This site on a bacterial NADPH-dependent FMN reductase poses a problem of mixed chemistry. One antibody must accommodate arginine-rich loops, glutamates on a helix and a patch of hydrophobic side chains.

Target sequence: MDIISLCGSLRRHSLNRMLLELAGECLPPQATMQVCDWRALPPLDADLLATGMPESVHQLRERIRRADAIVLATPEYNFSIPGMFKNALDWISRGDDQPFRHKPVALVSASPGPLGGARVQYELRKVLQCMEADVLARPEVFVGQAAQKFDSQGLCTDAATRSFVTAQMQALGRLVAQHRRLHDSAQIPGLHD

Starting antibody Fv: VH: QVQLVQSGAEVKKPGASVKVSCKASGYTFTRLYIEWVRQAPRQGLEWMGEIWVAFGDTRLNQKFKDRVTMTRDTSTSTVYMELSSLRSEDTAVYYCARDNPYFGMDYWGQGTLVTVSS VL: DIVMTQTPLSLSVTPGQPASISCRSSQSAKLDPFTEYLYWYLHKPGQPPQLLIYEVSKRLSGVPDRFSGSGSGTDFTLKISRVEAEDVGVYYCMQDGPLTLTFGGGTKVEIK

Predicted starting complex, target first:
């Protein structure tokens, strides 16, 4: 199972990057996770798109299309998706296909405050619904007061957080397996057009 | 007790490649980033790139275009920086550094002198 | 690209006297709403660089309190309240940006 992850933070040393490291430690057997960097994408512009989709956007869309599942980790800015991360999602949605369509997705978020990014995750669910993704319903992972749950070397020291992330990664693996079984058995013979 | 131990000095001809190793100990190797920084004679510090050790994902200074490759081997707790198509201006001391999410580059290797001469 | 300009390029200081080093960035060090990612390093002769200051003004554990950082936005200062012989070396500011880490050109501090 090949997982691609995106972090919504512009900052390299963020709570949400540490949360992705935890997710990578908690993967089911045979699963791998790679991070895609979106931070160099230009602002979405209809005039720019009319001249052709940037190569960086093509590459990101292809990485997502090929992945078995996606993990999104994001901070919450002003109760919502960070603006440049939303811009990246907007770019991914441009084109004749949707790389996220039917894609299994898990959401994680960390914040210094008590809500752990719960508000941003529900905003993301709306965006991903538009992109036709299959977002994992449970378990939800909201890491509140996250500065206290990662030590000075980025290790998660909170057993409950580790347990929830482990359960979520296992649930993501089951969703991927379910999608593979449906794909293998759901071919409709003889339909044309 | 955190240590970053680099491979020894190298002498190379223009057009060759060099691969510098950086072995980490005293912390969980898959935690944190490793940065590569160089200093040419009588010049300042220059960031070359980084590797996110947990995932092997890299971010490179565009100045080096496609000449730099950074990898890691988790079984030996070692990161590598390979610089190809060497030029005389690549003569420098090359450092690896551990990048801590709270403090920045808090532990550095001893440096590796790479000399590029005809 | 970010440009970090340090002044002065060189500084000769009588032992026990103060020193002040300026760093100016072409781009704000504030990458998120909460934190400015501006650092100070010291490169002593014969040693690898060492971190002194992170987040503009915070001293790394073990760094003497004679070192202090200040500033905001694009203008930053490192002060040494009483320069000692062990403080000799080249001081670098560094900005941690979204795409690159950028060092200043350096300031050489010497004892006279």
């Amino acid at each position: 199972m090949d997982i691609i992850s995106l972090c919504g933070s512009l900052r390299r040393h963020s709570l949400n990057r540490m949360l992705l490291e935890l997710a990578g430690e908690c993967l089911p057997p045979q699963a791998t996770m790679q991070v895609c960097d979106w931070r160099a994408l230009p602002p979405l512009d209809a005039d720019l798109l009319a001249t052709g989709m940037p190569e960086s956007v093509h590459q990101l869309r292809e990485r997502i299309r090929r992945a078995d599942a996606i993990v999104l980790a994001t901070p919450e800015y002003n109760f919502s998706i960070p603006g440049m991360f939303k811009n990246a999602l907007d770019w991914i949605s441009r084109g004749d296909d949707q790389p996220f369509r039917h894609k299994p997705v898990a959401l994680v978020s960390a914040s210094p405050g008590p809500l752990g990014g719960a508000r941003v995750q529900y905003e993301l669910r709306k965006v991903l619904q538009c992109m036709e993704a299959d977002v994992l319903a449970r378990p939800e992972v909201f890491v509140g007061q996250a500065a206290q749950k990662f030590d000075s070397q980025g290790l998660c020291t909170d057993a409950a957080t580790r347990s929830f992330v482990t359960a979520q990664m296992q649930a993501l693996g089951r969703l991927v397996a379910q999608h593979r079984r449906l794909h293998d058995s759901a071919q409709i013979p003889g339909l044309h057009d | 007790q955190v240590q970053l131990v680099q491979s020894g000095a190298e002498v190379k001809k223009p057009g060759a490649s060099v691969k510098v190793s950086c072995k980490a100990s005293g912390y969980t190797f898959t935690r944190l980033y490793i940065e590569w920084v160089r200093q040419a004679p009588r010049q300042g510090l220059e960031w070359m790139g980084e590797i996110w050790v947990a995932f092997g994902d890299t971010r490179l200074n565009q100045k080096f275009k496609d000449r730099v490759t950074m990898t890691r081997d988790t079984s030996t707790s070692t990161v590598y920086m390979e610089l190809s198509s060497l030029r005389s201006e690549d003569t420098a001391v090359y450092y690896c550094a551990r990048d801590n999410p709270y403090f920045g580059m808090d532990y550095w290797g001893q440096g590796t002198l790479v000399t590029v001469s005809s | 690209d970010i440009v970090m300009t340090q002044t002065p390029l060189s500084l000769s200081v009588t032992p026990g006297q103060p020193a002040s080093i300026s760093c100016r960035s072409s781009q704000s060090a504030k990458l998120d709403p909460f934190t400015e990612y501006l650092y100070w390093y010291l490169h002593k002769p014969g040693q690898p660089p060492q971190l002194l200051i992170y987040e503009v003004s915070k001293r790394l554990s073990g760094v003497p309190d004679r070192f202090s950082g200040s500033g905001s936005g694009t203008d930053f200062t490192l002060k040494i309240s009483r320069v000692e012989a062990e403080d000799v070396g080249v001081y670098y500011c560094m900005q941690d940006g979204p795409l690159t880490l950028t060092f200043g050109g350096g300031t050489k501090v010497e004892i006279k």

All structures and binding changes here are computed predictions, not measurements. H: and L: mark the binder's heavy and light chains, and target residues have no prefix. Numbering is sequential along each chain.

## Design 1

Do H:Arg31 to His and H:Asp57 to Asn favour or disfavour binding?

Result: They strongly favour predicted binding, and both enter the working design. In CDR-H1, H:His31 replaces salt bridges to Glu21 and Glu25 with hydrogen bonds and still rests against Leu155. In CDR-H2, H:Asn57 hydrogen-bonds to the backbone of Val35, a residue the aspartate only grazes. The amide can donate a hydrogen bond, which may help, but neither edit is tested alone.

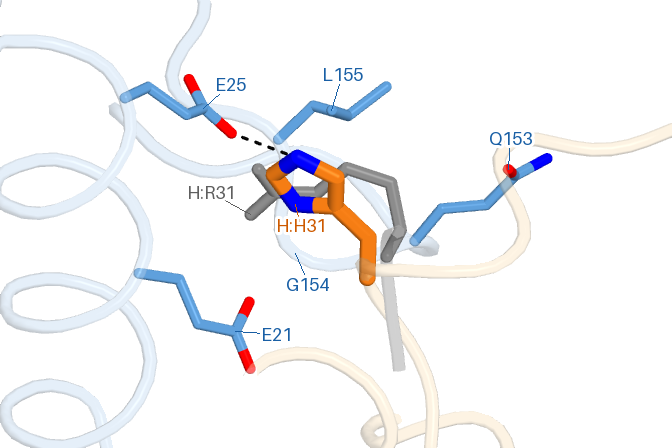
H:Arg31 to His near Glu21, Glu25 and Leu155, with the old side chain gray, the new orange and target residues blue. Here and below, any dashes link polar atoms that lie close in one sampled model; the discussion ignores those that don't recur across predictions.

## Design 2

Any binding penalty or bonus from H:His31 to Phe with H:Pro101 to Asn?

Result: A large predicted penalty. Phenylalanine cannot reproduce histidine's hydrogen bonds to the glutamates, and CDR-H3 gives up a proline lying against His13 and Met18. Either could matter, but the variant cannot be placed reliably, so its contacts are unknown.

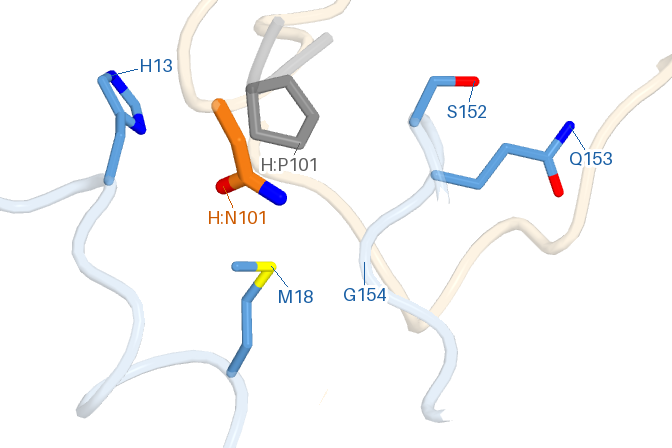
H:Pro101 to Asn near His13 and Met18.

## Design 3

Does H:Thr58 to His give better affinity than the working design has?

Result: No, poorer predicted affinity. Neither residue at this CDR-H2 position touches the target consistently, so the contacts do not explain the decline.

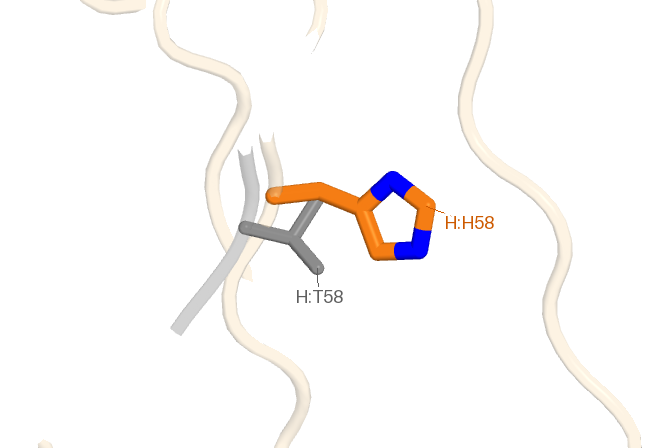
H:Thr58 to His, with no target residue close enough to draw.

## Design 4

Is binding lower or higher after L:Asp32 to Asn?

Result: Much lower, as modelled. The CDR-L1 aspartate brushes Arg11, whereas asparagine makes no lasting contact, and H:His31 loses its hydrogen bond to Glu21. A negative charge near Arg11 may matter more than such light contact suggests.

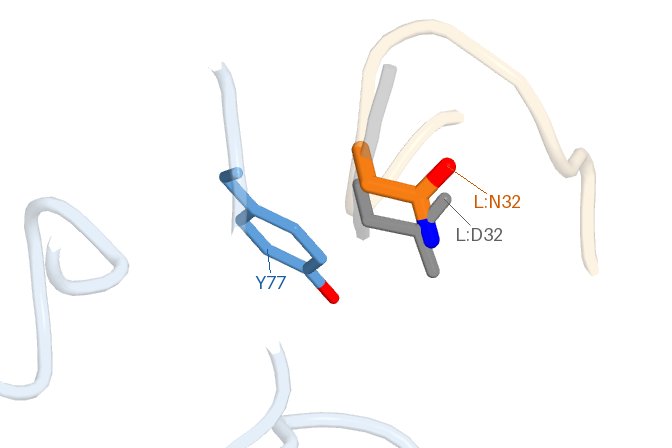
L:Asp32 to Asn near Tyr77, with the old binder laid onto the new pose.

## Design 5

What happens to binding with L:Tyr37 to Glu and L:Asp96 to Glu?

Result: Predicted binding improves, and both edits join the working design. L:Glu37 forms a salt bridge with Arg11 in place of tyrosine's hydrogen bond and packing. In CDR-L3, L:Glu96 keeps the Arg12 salt bridge, adds a hydrogen bond to that residue's backbone and lies against both arginines. Glutamate's charge and reach seem to suit this basic loop, although H:Glu50 loses its own bridge to Arg12.

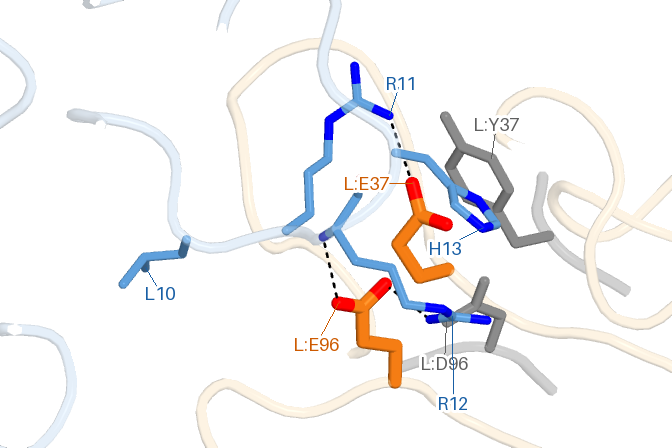
L:Tyr37 to Glu and L:Asp96 to Glu beside Arg11 and Arg12.

## Design 6

Are H:Phe55 to Leu and L:Pro98 to Glu expected to increase affinity?

Result: No; a large decrease is expected. H:Phe55 covers Leu20, Glu21, Met33 and Val35, while L:Pro98 only skims Leu10 and Arg39. Leucine may fill the hydrophobic patch less well, but no dependable structure emerges to separate the effects.

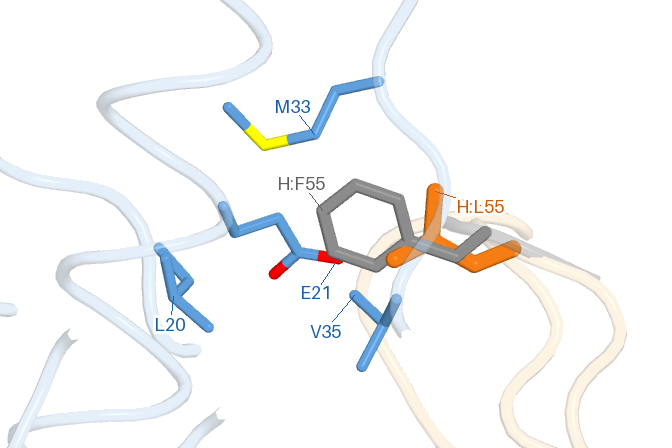
H:Phe55 to Leu near Leu20, Glu21, Met33 and Val35.

## Design 7

Do H:Tyr102 to Leu and L:Glu96 to Asp favour or disfavour binding?

Result: They disfavour predicted binding. H:Leu102 still touches Ser152 but loses tyrosine's Met18 contact and hydrogen bonds to the Phe150 and Asp151 backbone. The shorter L:Asp96 retains only the Arg12 salt bridge. Either loss could contribute.

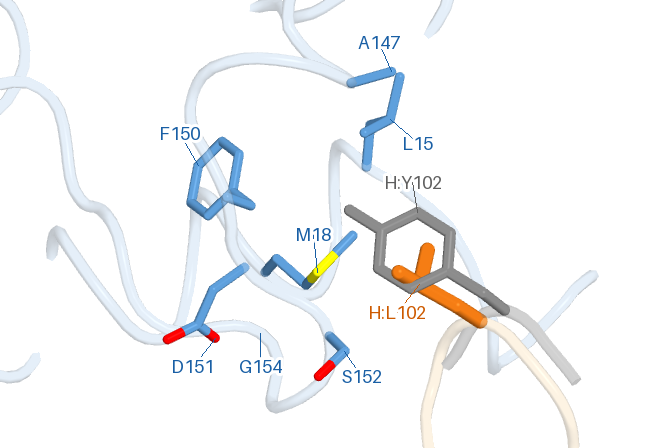
H:Tyr102 to Leu near Met18, Phe150, Asp151 and Ser152.

## Design 8

Any binding penalty or bonus from H:Tyr102 to Pro with H:Gly104 to Asp?

Result: A large computed penalty. H:Asp104 gains a salt bridge to Arg12 and presses against His13, which glycine hardly reaches. H:Pro102, however, keeps none of tyrosine's contacts. That loss, or a reshaped CDR-H3, may outweigh the new charge pair.

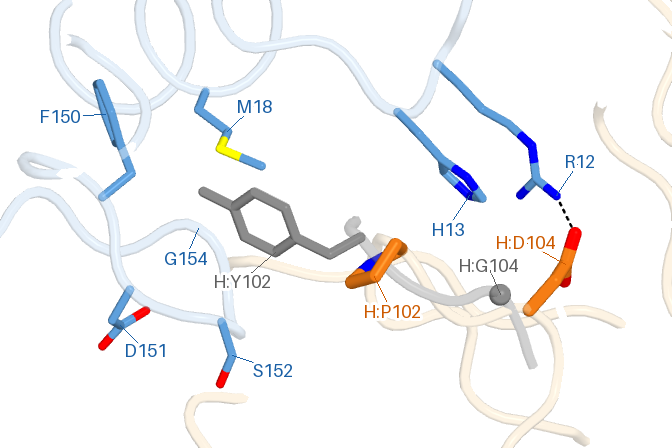
H:Tyr102 to Pro and H:Gly104 to Asp near Arg12, His13, Met18 and Phe150.

## Design 9

Does H:Leu32 to Gly give better affinity than the working design has?

Result: Yes, better predicted affinity, and the edit is carried forward. Leucine's contact with Gln153 gives way to a hydrogen bond from the glycine backbone to Glu21, and neighbouring H:His31 gains one to the Gly154 backbone. Removing the side chain may let CDR-H1 settle closer to the helix.

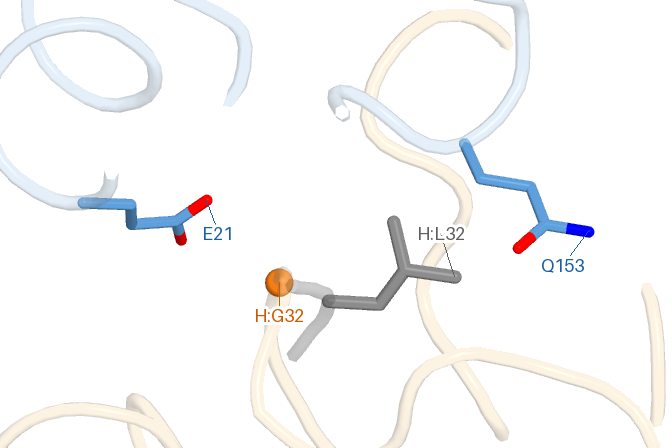
H:Leu32 to Gly near Glu21 and Gln153.

## Design 10

Is binding lower or higher after H:Phe55 to Trp?

Result: Lower, as modelled. Tryptophan keeps the Met33 and Val35 contacts and reaches Gly24, but leaves Leu20 and Glu21. H:His31 also loses its hydrogen bond to Glu21. The larger ring appears to fit this patch less well.

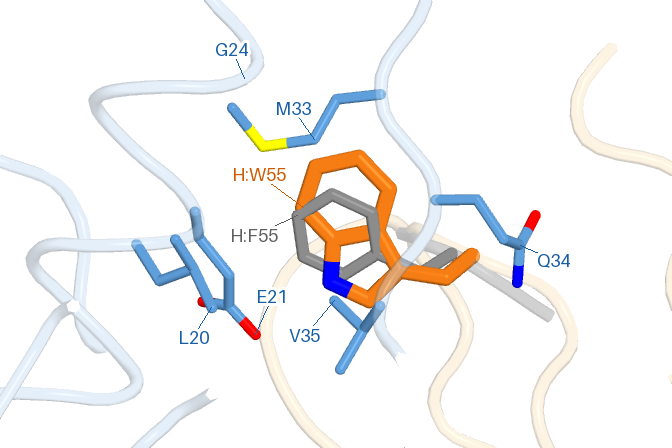
H:Phe55 to Trp near Leu20, Glu21, Gly24, Met33 and Val35.

## Design 11

What happens to binding with H:Pro101 to Ser and L:Pro98 to Tyr?

Result: Predicted binding deteriorates sharply. H:Ser101 touches Met18 but no longer Gln153, and H:Tyr102 loses its hydrogen bond to Asp151. L:Tyr98 turns a marginal contact into packing against Leu10 and Arg39, with a hydrogen bond to the Arg39 backbone. Despite those gains, replacing two prolines may loosen useful loop shapes.

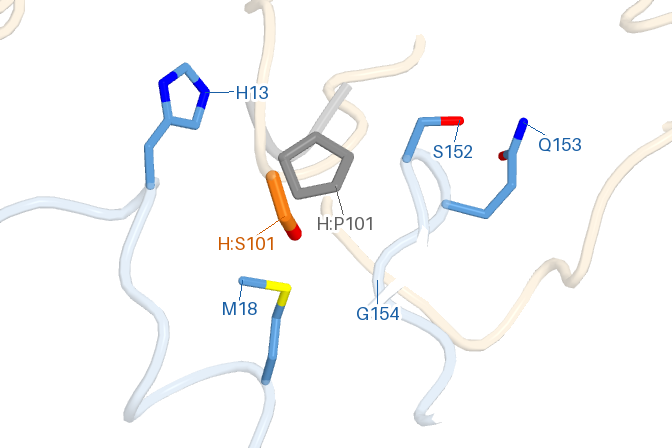
H:Pro101 to Ser near His13, Met18 and Gln153.

## Design 12

Are H:Trp52 to Tyr and H:Asn57 to Trp expected to increase affinity?

Result: No; a large decrease is expected. In the working design, H:Trp52 spans Arg17, Leu20, Glu21 and Val35 and hydrogen-bonds to Glu21, while H:Asn57 holds the Val35 backbone. Shrinking one and enlarging the other may spoil the fit of CDR-H2, though the variant's placement is too uncertain to tell.

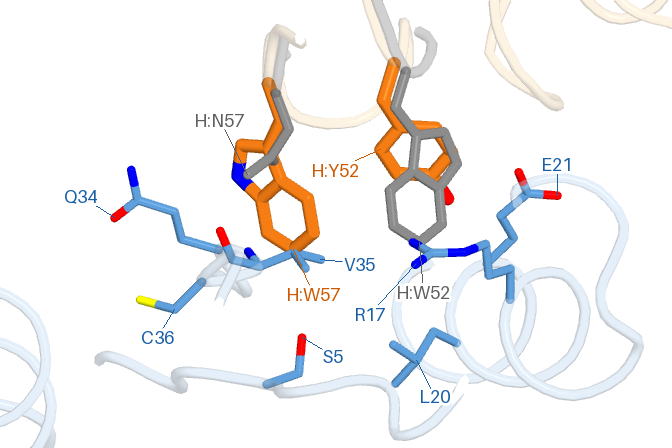
H:Trp52 to Tyr and H:Asn57 to Trp near Arg17, Glu21 and Val35, with the variant laid onto the earlier pose.

## Design 13

Do H:Asp99 to Gln and H:Tyr102 to Leu favour or disfavour binding?

Result: Neither; predicted binding stays about level, and the working design is unchanged. H:Gln99 loses the Arg12 salt bridge and His13 hydrogen bond. H:Leu102 keeps the Met18 and Ser152 contacts without tyrosine's hydrogen bonds. New salt bridges from H:Glu50 to Arg12 and H:Arg59 to Asp37 may compensate.

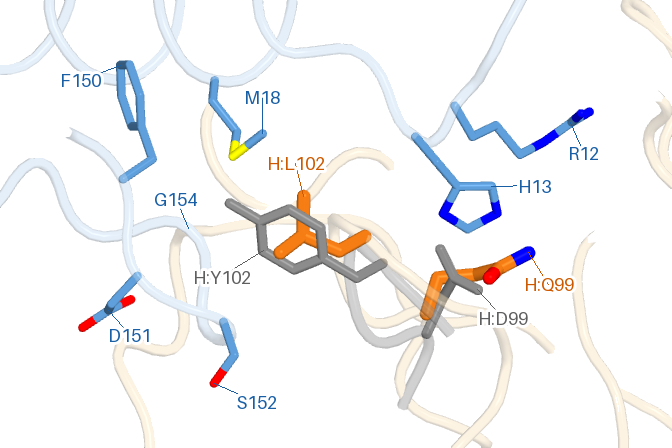
H:Asp99 to Gln and H:Tyr102 to Leu near Arg12, His13, Met18 and Ser152.

## Design 14

Any binding penalty or bonus from H:Tyr102 to Trp with L:Glu96 to Gln?

Result: A predicted penalty. H:Trp102 reaches further, to Leu15 and Ala147, but drops the hydrogen bond to Phe150. Neutral L:Gln96 hydrogen-bonds to His13 and gives up the Arg12 salt bridge and Arg11 contact. The lost charge is a plausible cause, though it is not isolated.

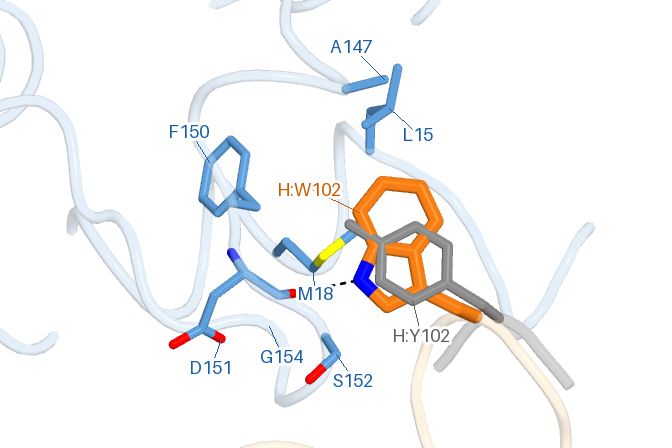
H:Tyr102 to Trp near Leu15, Met18, Ala147 and Phe150.

## What does this target want from a binder?

Design 9 is the best overall, with far better predicted binding than the start. It carries H:Arg31 to His, H:Leu32 to Gly, H:Asp57 to Asn, L:Tyr37 to Glu and L:Asp96 to Glu.

Final sequence: VH: QVQLVQSGAEVKKPGASVKVSCKASGYTFTHGYIEWVRQAPRQGLEWMGEIWVAFGNTRLNQKFKDRVTMTRDTSTSTVYMELSSLRSEDTAVYYCARDNPYFGMDYWGQGTLVTVSS VL: DIVMTQTPLSLSVTPGQPASISCRSSQSAKLDPFTEELYWYLHKPGQPPQLLIYEVSKRLSGVPDRFSGSGSGTDFTLKISRVEAEDVGVYYCMQEGPLTLTFGGGTKVEIK

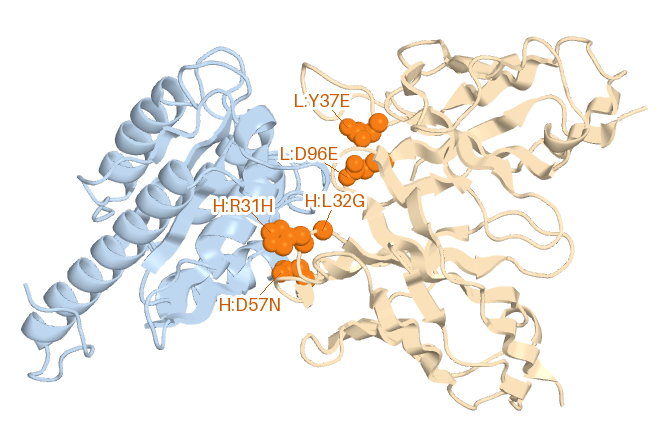
The final complex, with the target pale blue, the binder pale orange and side chains that differ from the start as orange spheres.

The predictions favour light-chain acids facing Arg11 and Arg12: L:Asp32, L:Glu37 and L:Glu96. At the helix glutamates, they favour hydrogen-bonding H:His31 beside small H:Gly32. The hydrophobic patch suits the rings of H:Trp52 and H:Phe55, with the H:Asn57 amide at the Val35 backbone. H:Pro101 and H:Tyr102 cover Met18, although H:Leu102 is tolerated alongside H:Gln99.

Single edits argue against neutralising L:Asp32, enlarging H:Phe55 to Trp or changing H:Thr58 to His. Paired edits suggest caution about shortening or neutralising L:Glu96 and replacing H:Pro101 or L:Pro98, even when a substitute adds contacts.